Side-chain edits to a nanobody against a GspE N-terminal domain-containing protein

The target was a type II secretion system protein GspE N-terminal domain-containing protein from candidate division WOR_3 bacterium SM23_60, possibly a single domain of it. The site comprised a helix bearing both charged and hydrophobic residues, the loop following it, and residues near the N terminus. All structures and binding effects described here were predicted computationally, not measured.

Target sequence: MTARIGELLVRGGCATECHISEALKIQKKKKKKIGEILVELGYVNADDLDRMLSEQAALRDGLKFRHWPYIP

Starting nanobody sequence: QVQLQESGGGSVQPGGSLTLSCAASGYTESIDAMGWFRQAPGKENEGVAAIARTIDLTTYADSVKGRFTISRDNAKDTVYLRMNSLKPEDTAIYYCASFRYDLRTGKRTRYWGQGTQVTVSS

Predicted structure:
Amino acid sequence: MTARIGELLVRGGCATECHISEALKIQKKKKKKIGEILVELGYVNADDLDRMLSEQAALRDGLKFRHWPYIP
Amino acid sequence: QVQLQESGGGSVQPGGSLTLSCAASGYTESIDAMGWFRQAPGKENEGVAAIARTIDLTTYADSVKGRFTISRDNAKDTVYLRMNSLKPEDTAIYYCASFRYDLRTGKRTRYWGQGTQVTVSS
């Protein structure tokens, strides 16, 4: 489906593979999303995470728009 | 507010190529993704391609996969649609769009360009 946030963070240069691996180990012990863990560990800036999440969401249904807005 | 200006449309023979450009201006920091839609006469509009603003994520309509490539130049707030192997069915007005998604409210906002004509005919 959609690329996982960890993969997007690494491809975007916001985190390293090592950061993701560490966060995944912690996630096995906690009921938290990997992005939250990365921010708590100080590996990912919260603003960068929010930006990537909004971009991911914007694209998810972006091409499914079937009606034009009225543009003056 | 976001303003979008398309360019690069024109007429081309089947099998030809064109590259469309879309420059964004105004409140461009609010843009989460940009993309292209098209509408042929008497047909419903359809999404063509979209690209995320900063992350490495793109999507394409099935009808253009392998022939069209979307790319961006963030220094210029510009996206491009490279269209290869053009067919008469690709004839349409192509509209640039910008997308914003508000994580707090779930609200989606789009701004649209004025459109540029692409005509593919013998």

Numbering is sequential along each chain rather than by an antibody scheme. Every edit was made to the binder.

The first variant changed leucine 57 to tyrosine in CDR2 and arginine 108 to leucine in CDR3. Leu57 had contacted target Gln56 and Leu59, while Arg108 had formed a salt bridge with target Asp61 and a hydrogen bond to the Ala57 backbone. With both edits introduced, predicted binding improved, and this became the best design so far. Tyr57 additionally reached target Leu8, and Leu108 lay against target Ala58 and Asp61. Nonpolar contact may have outweighed the lost salt bridge, although this variant alone could not separate the edits.

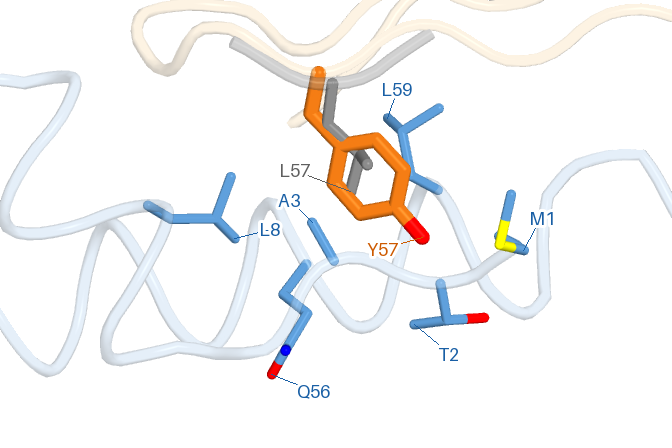
Leucine 57 to tyrosine near target Leu8, Gln56 and Leu59, with the old side chain gray, the new one orange and target residues blue. Dashes in these pictures mark polar contacts in a single prediction; the text goes by what most predictions agree on, which may be fewer bonds.

With Tyr57 and Leu108 carried forward, the next variant changed phenylalanine 99 to histidine and leucine 108 to phenylalanine, both in CDR3. Phe99 had rested on target Gly62, and Leu108 on Ala58 and Asp61. All told, the variant was predicted to bind more weakly. Phe108 kept the same partners, whereas His99 only grazed target Ala58 and Gly62. Poorer packing at 99 was a plausible cause, but either edit could have contributed.

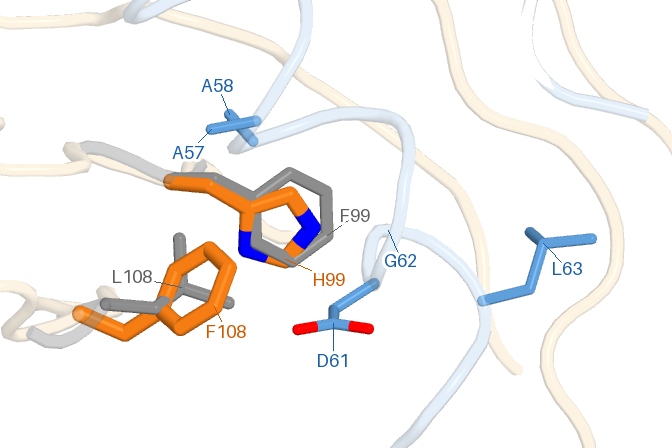
Phenylalanine 99 to histidine and leucine 108 to phenylalanine, with target Ala58, Asp61 and Gly62.

Tyrosine 101 to histidine altered a CDR3 residue that touched target Ser54, Ala57 and Ala58 and hydrogen-bonded to Arg60. This variant was expected to bind about as tightly as the best design so far, and was not retained. His101 kept only the alanine contacts, suggesting that the bond to Arg60 added little.

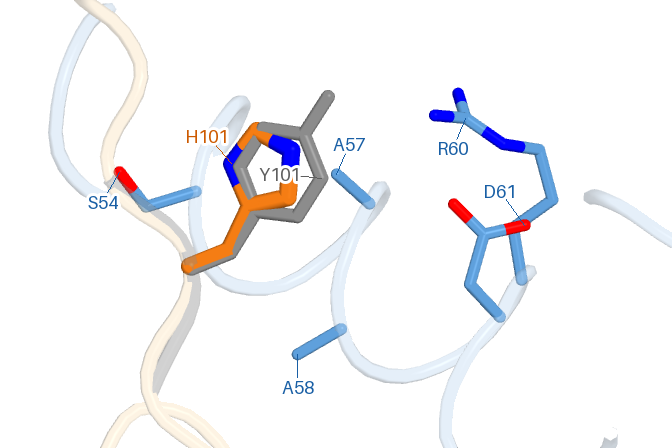
Tyrosine 101 to histidine, with target Ser54, Ala57, Ala58 and Arg60.

Phenylalanine 99 to arginine replaced the ring lying on target Gly62. When this edit was introduced, modelled binding weakened greatly. The nanobody shifted, Arg99 met target Trp68 instead, and framework Phe37 lost target Leu63. A long, charged side chain probably could not substitute for a flat hydrophobic face against the glycine.

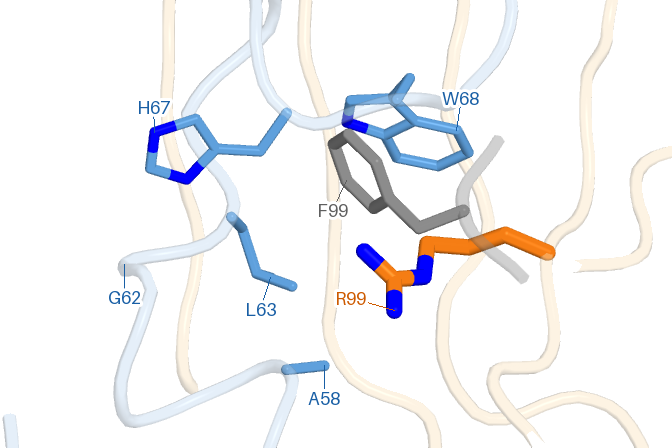
Phenylalanine 99 to arginine, with target Gly62, Leu63 and Trp68.

Phenylalanine 99 to serine put a small polar residue at the same Gly62 contact. Overall, the variant was computed to bind more weakly. Ser99 hydrogen-bonded to the target Ala58 backbone and touched Gly62 and Leu63, but binder Arg110 and Trp112 lost contact with target Phe65. The new bond apparently did not compensate for the missing ring.

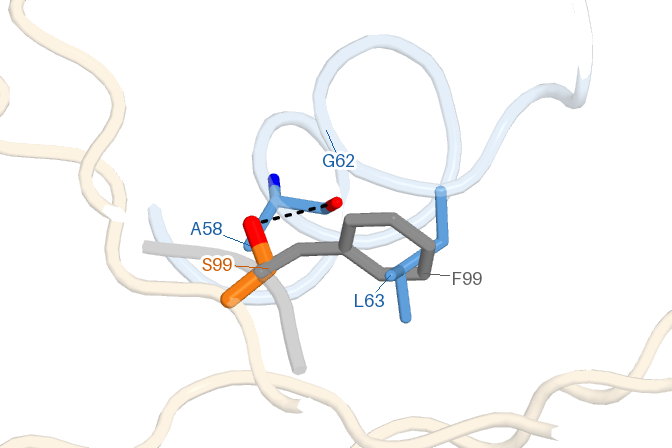
Phenylalanine 99 to serine, with target Ala58, Gly62 and Leu63.

Tyrosine 57 to leucine restored the original residue where the ring had contacted target Leu8, Gln56 and Leu59. The model had this variant binding about as tightly as the best design so far, and Tyr57 stayed. Leu57 still reached both target leucines. Because this variant differed from the start only by Leu108, that residue probably supplied most of the first gain.

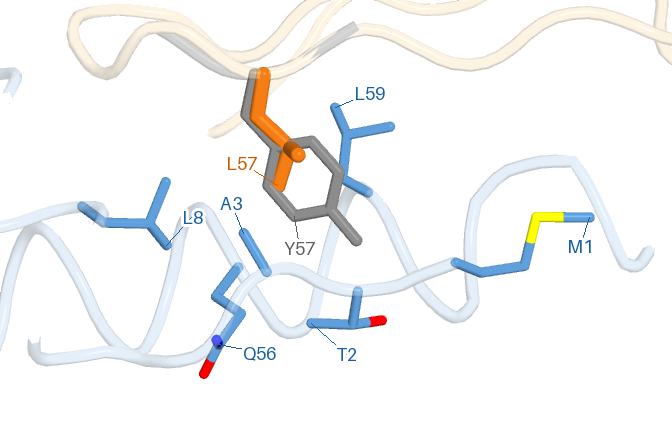
Tyrosine 57 to leucine, with target Leu8, Gln56 and Leu59.

In CDR1, aspartate 32 to lysine was combined with alanine 33 to phenylalanine. Asp32 had hydrogen-bonded to target Ser54 and touched Glu55, while Ala33 had only brushed target Ala58 and Leu59. With these edits, predicted binding fell sharply. The nanobody could not be placed reliably, so no new contacts could be read. Crowding against the helix or loss of the hydrogen bond might have been responsible.

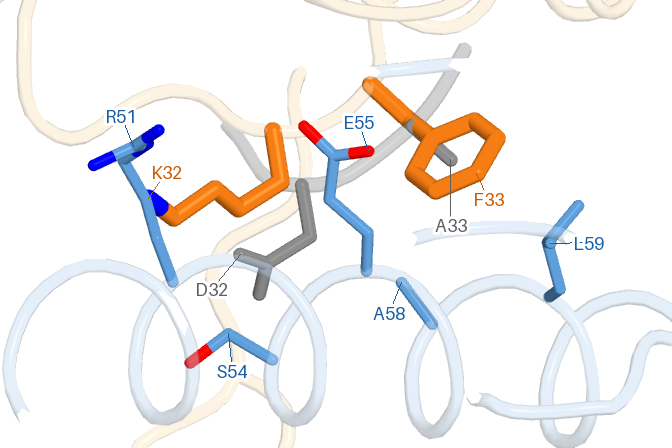
Aspartate 32 to lysine and alanine 33 to phenylalanine, with target Ser54, Glu55, Ala58 and Leu59.

Tyrosine 57 to threonine shortened the side chain that spanned target Leu8, Gln56 and Leu59. On balance, the variant was predicted to bind no differently and was set aside. Thr57 retained only Leu59, while binder Ile55 picked up target Gln56. Position 57 thus seemed not to need a large ring.

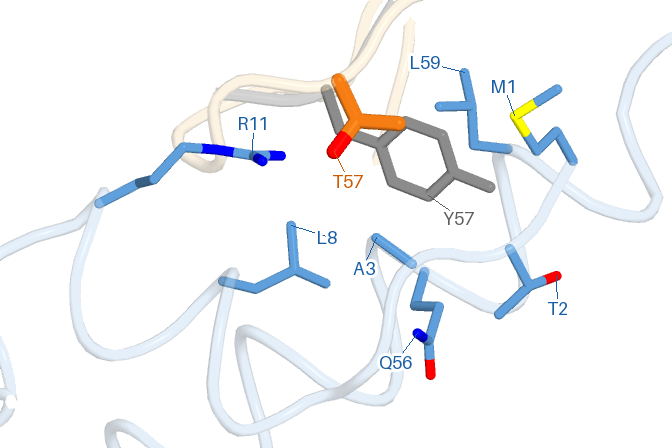
Tyrosine 57 to threonine, with target Leu8, Gln56 and Leu59.

Isoleucine 51 to leucine changed a CDR2 residue in marginal contact with target Leu59. The variant was expected to bind about as tightly as the best design so far, which was kept. Leu51 was equally peripheral, as might be anticipated for an isomer swap at a position scarcely involved in the interface.

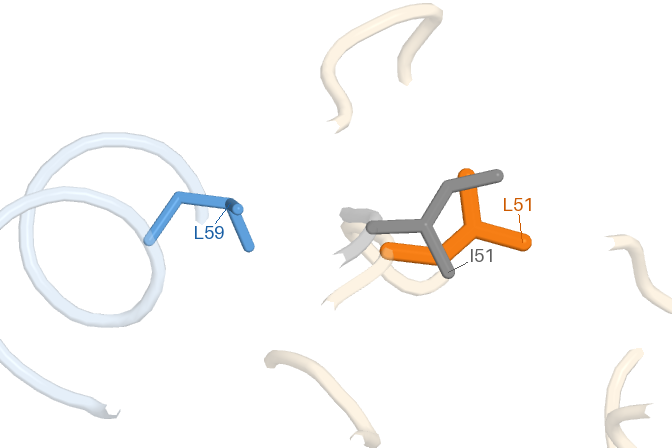
Isoleucine 51 to leucine, with target Leu59.

Threonine 59 to serine removed a methyl group from a CDR2 residue resting on target Leu59. With this edit, computed binding stayed about the same, and the threonine was kept. Ser59 only skimmed target Leu59 and Leu63, implying that the original contact contributed little.

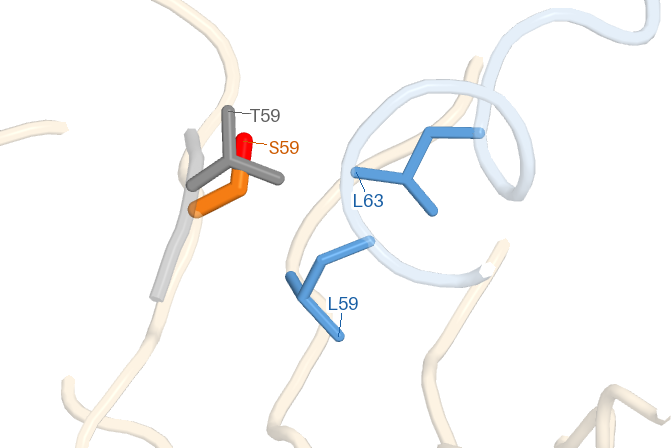
Threonine 59 to serine, with target Leu59 and Leu63.

Aspartate 32 to threonine was paired with phenylalanine 99 to serine, altering the contacts with target Ser54 and Glu55 and with Gly62, respectively. Taken together, the edits gave far weaker predicted binding. No dependable binding arrangement emerged. Since Ser99 alone had cost less, replacing Asp32 probably added to the loss.

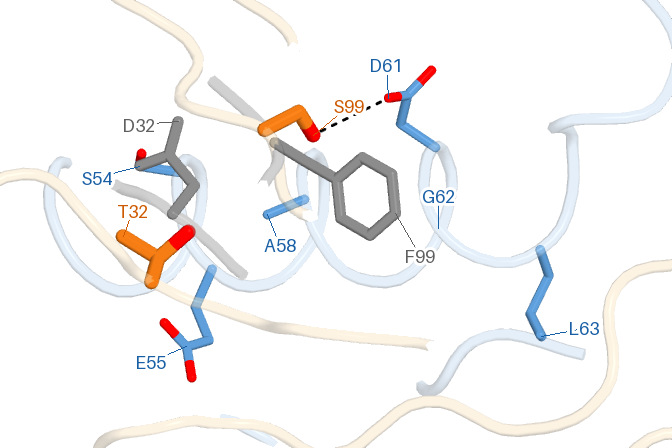
Aspartate 32 to threonine and phenylalanine 99 to serine, with target Ser54, Glu55 and Gly62.

Another variant combined aspartate 32 to asparagine with leucine 108 to arginine. Asp32 had bonded to target Ser54, and Leu108 had covered target Ala58 and Asp61. This variant was expected to bind more weakly than the best design so far. Asn32 stayed against Ser54 and Glu55 but lacked the hydrogen bond. Arg108 regained its bond to the target Ala57 backbone but sat near the like-charged Arg60, without its former salt bridge. Either the missing bond at 32 or this repulsion could have accounted for the decline.

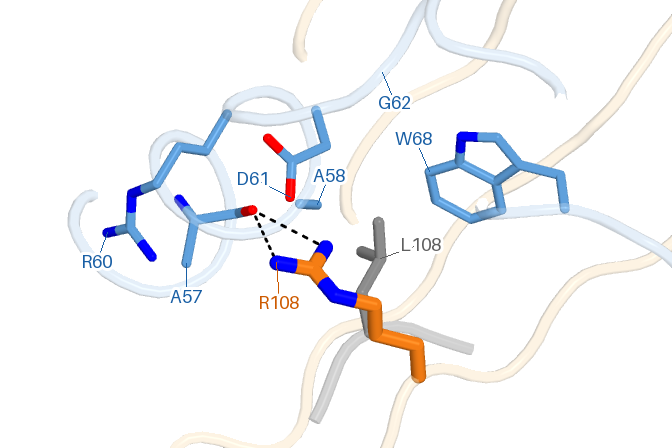
Leucine 108 to arginine, with target Ala57, Ala58, Arg60 and Asp61.

Threonine 59 to leucine made the binder residue resting on target Leu59 more hydrophobic. Once it was introduced, modelled binding was essentially unchanged, and the edit was not carried forward. The leucine found no additional partner, again suggesting a tolerant position.

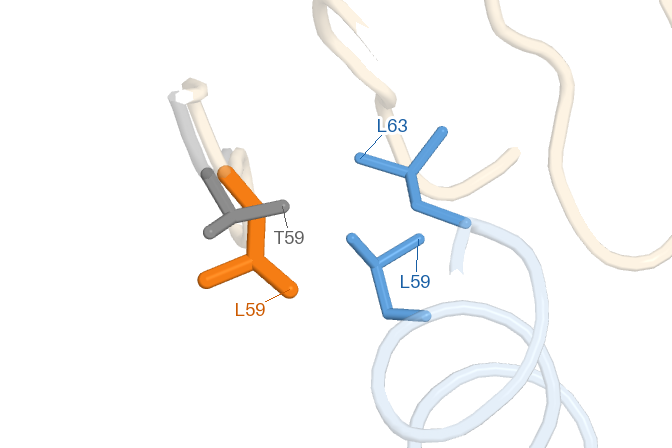
Threonine 59 to leucine, with target Leu59 and Leu63.

Alanine 33 to valine was tested with leucine 103 to tryptophan in CDR3. Ala33 had lightly touched target Ala58 and Leu59, and Leu103 had nestled against target Asp50, Leu53 and Ser54. All told, the variant was predicted to bind far more weakly. Its position on the target was too uncertain to assign contacts. Both edits added bulk beside the helix, and either might have obstructed the fit.

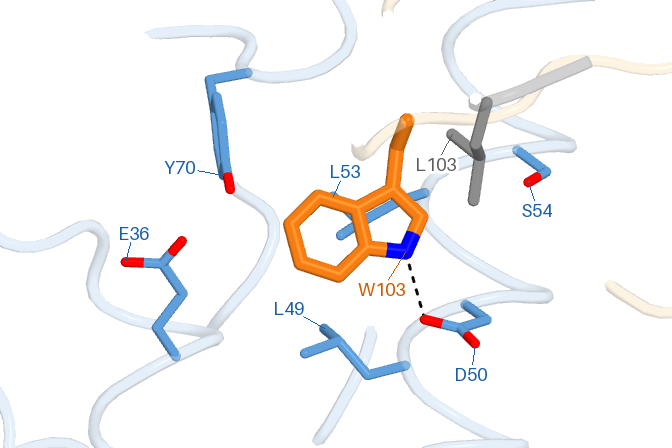
Leucine 103 to tryptophan, with target Asp50, Leu53 and Ser54.

Alanine 52 to methionine lengthened a CDR2 residue that contacted only target Leu59. The variant was expected to bind more tightly, and it became the best design so far. Met52 reached target Leu8, Glu55, Gln56 and Leu59, and its flexible, nonpolar chain probably filled space that alanine had left empty. Nearby, a backbone hydrogen bond to target Glu55 passed from binder Ile55 to Arg53, and binder Asp56 lost its salt bridge with target Arg11.

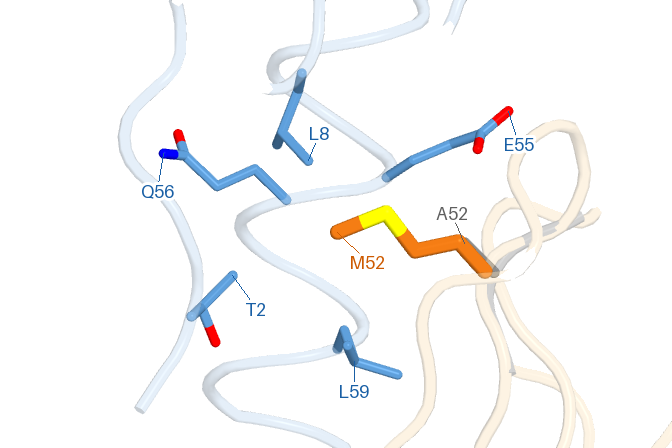
Alanine 52 to methionine, with target Leu8, Glu55, Gln56 and Leu59.

With Met52 carried forward, phenylalanine 99 to tyrosine added a hydroxyl to the ring on target Gly62. With this edit introduced, predicted binding weakened. Tyr99 kept the contact and gained a hydrogen bond to the Gly62 backbone, so its own contacts did not explain the loss. Every replacement tried here was more polar than phenylalanine, which suggested a cost to burying polar groups.

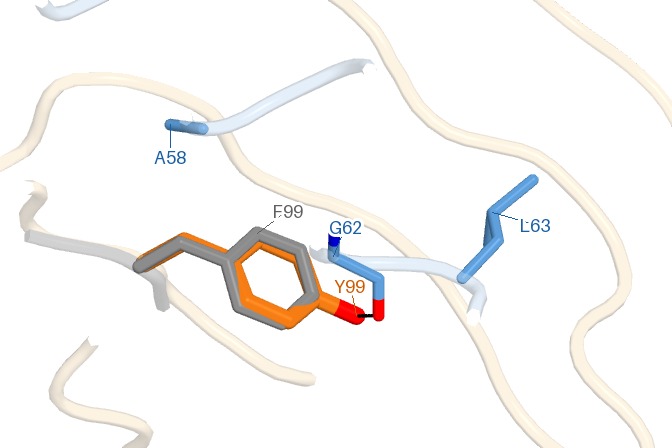
Phenylalanine 99 to tyrosine, with target Ala58, Gly62 and Leu63.

The best design overall carried alanine 52 to methionine, leucine 57 to tyrosine and arginine 108 to leucine. It was predicted to bind far better than the starting design, with moderate confidence in the modelled interface.

Final sequence: QVQLQESGGGSVQPGGSLTLSCAASGYTESIDAMGWFRQAPGKENEGVAAIMRTIDYTTYADSVKGRFTISRDNAKDTVYLRMNSLKPEDTAIYYCASFRYDLRTGKLTRYWGQGTQVTVSS

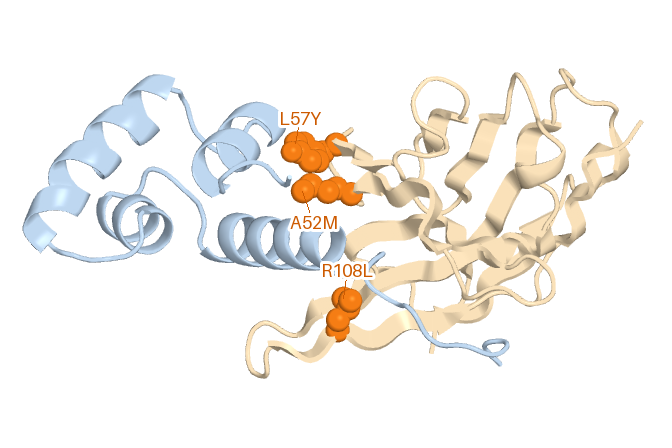
The final complex, with the target pale blue, the binder pale orange and the side chains differing from the start as orange spheres.

The predictions favored close, largely nonpolar coverage of the target helix from Asp50 to Gly62. In the binder, this meant a long, flexible hydrophobic residue at 52 reaching target Leu8 and Leu59, phenylalanine at 99 against Gly62, and leucine rather than arginine at 108 over Ala58 and Asp61. They also supported keeping Asp32 with its hydrogen bond to target Ser54, a small Ala33, and Leu103 against target Leu53, although those positions were changed only in paired edits. Binder positions 51, 57, 59 and 101 tolerated the alternatives tested. The changes to avoid were polar or charged groups at 99, even ones offering a new hydrogen bond, and, less certainly, extra bulk at 32, 33 or 103.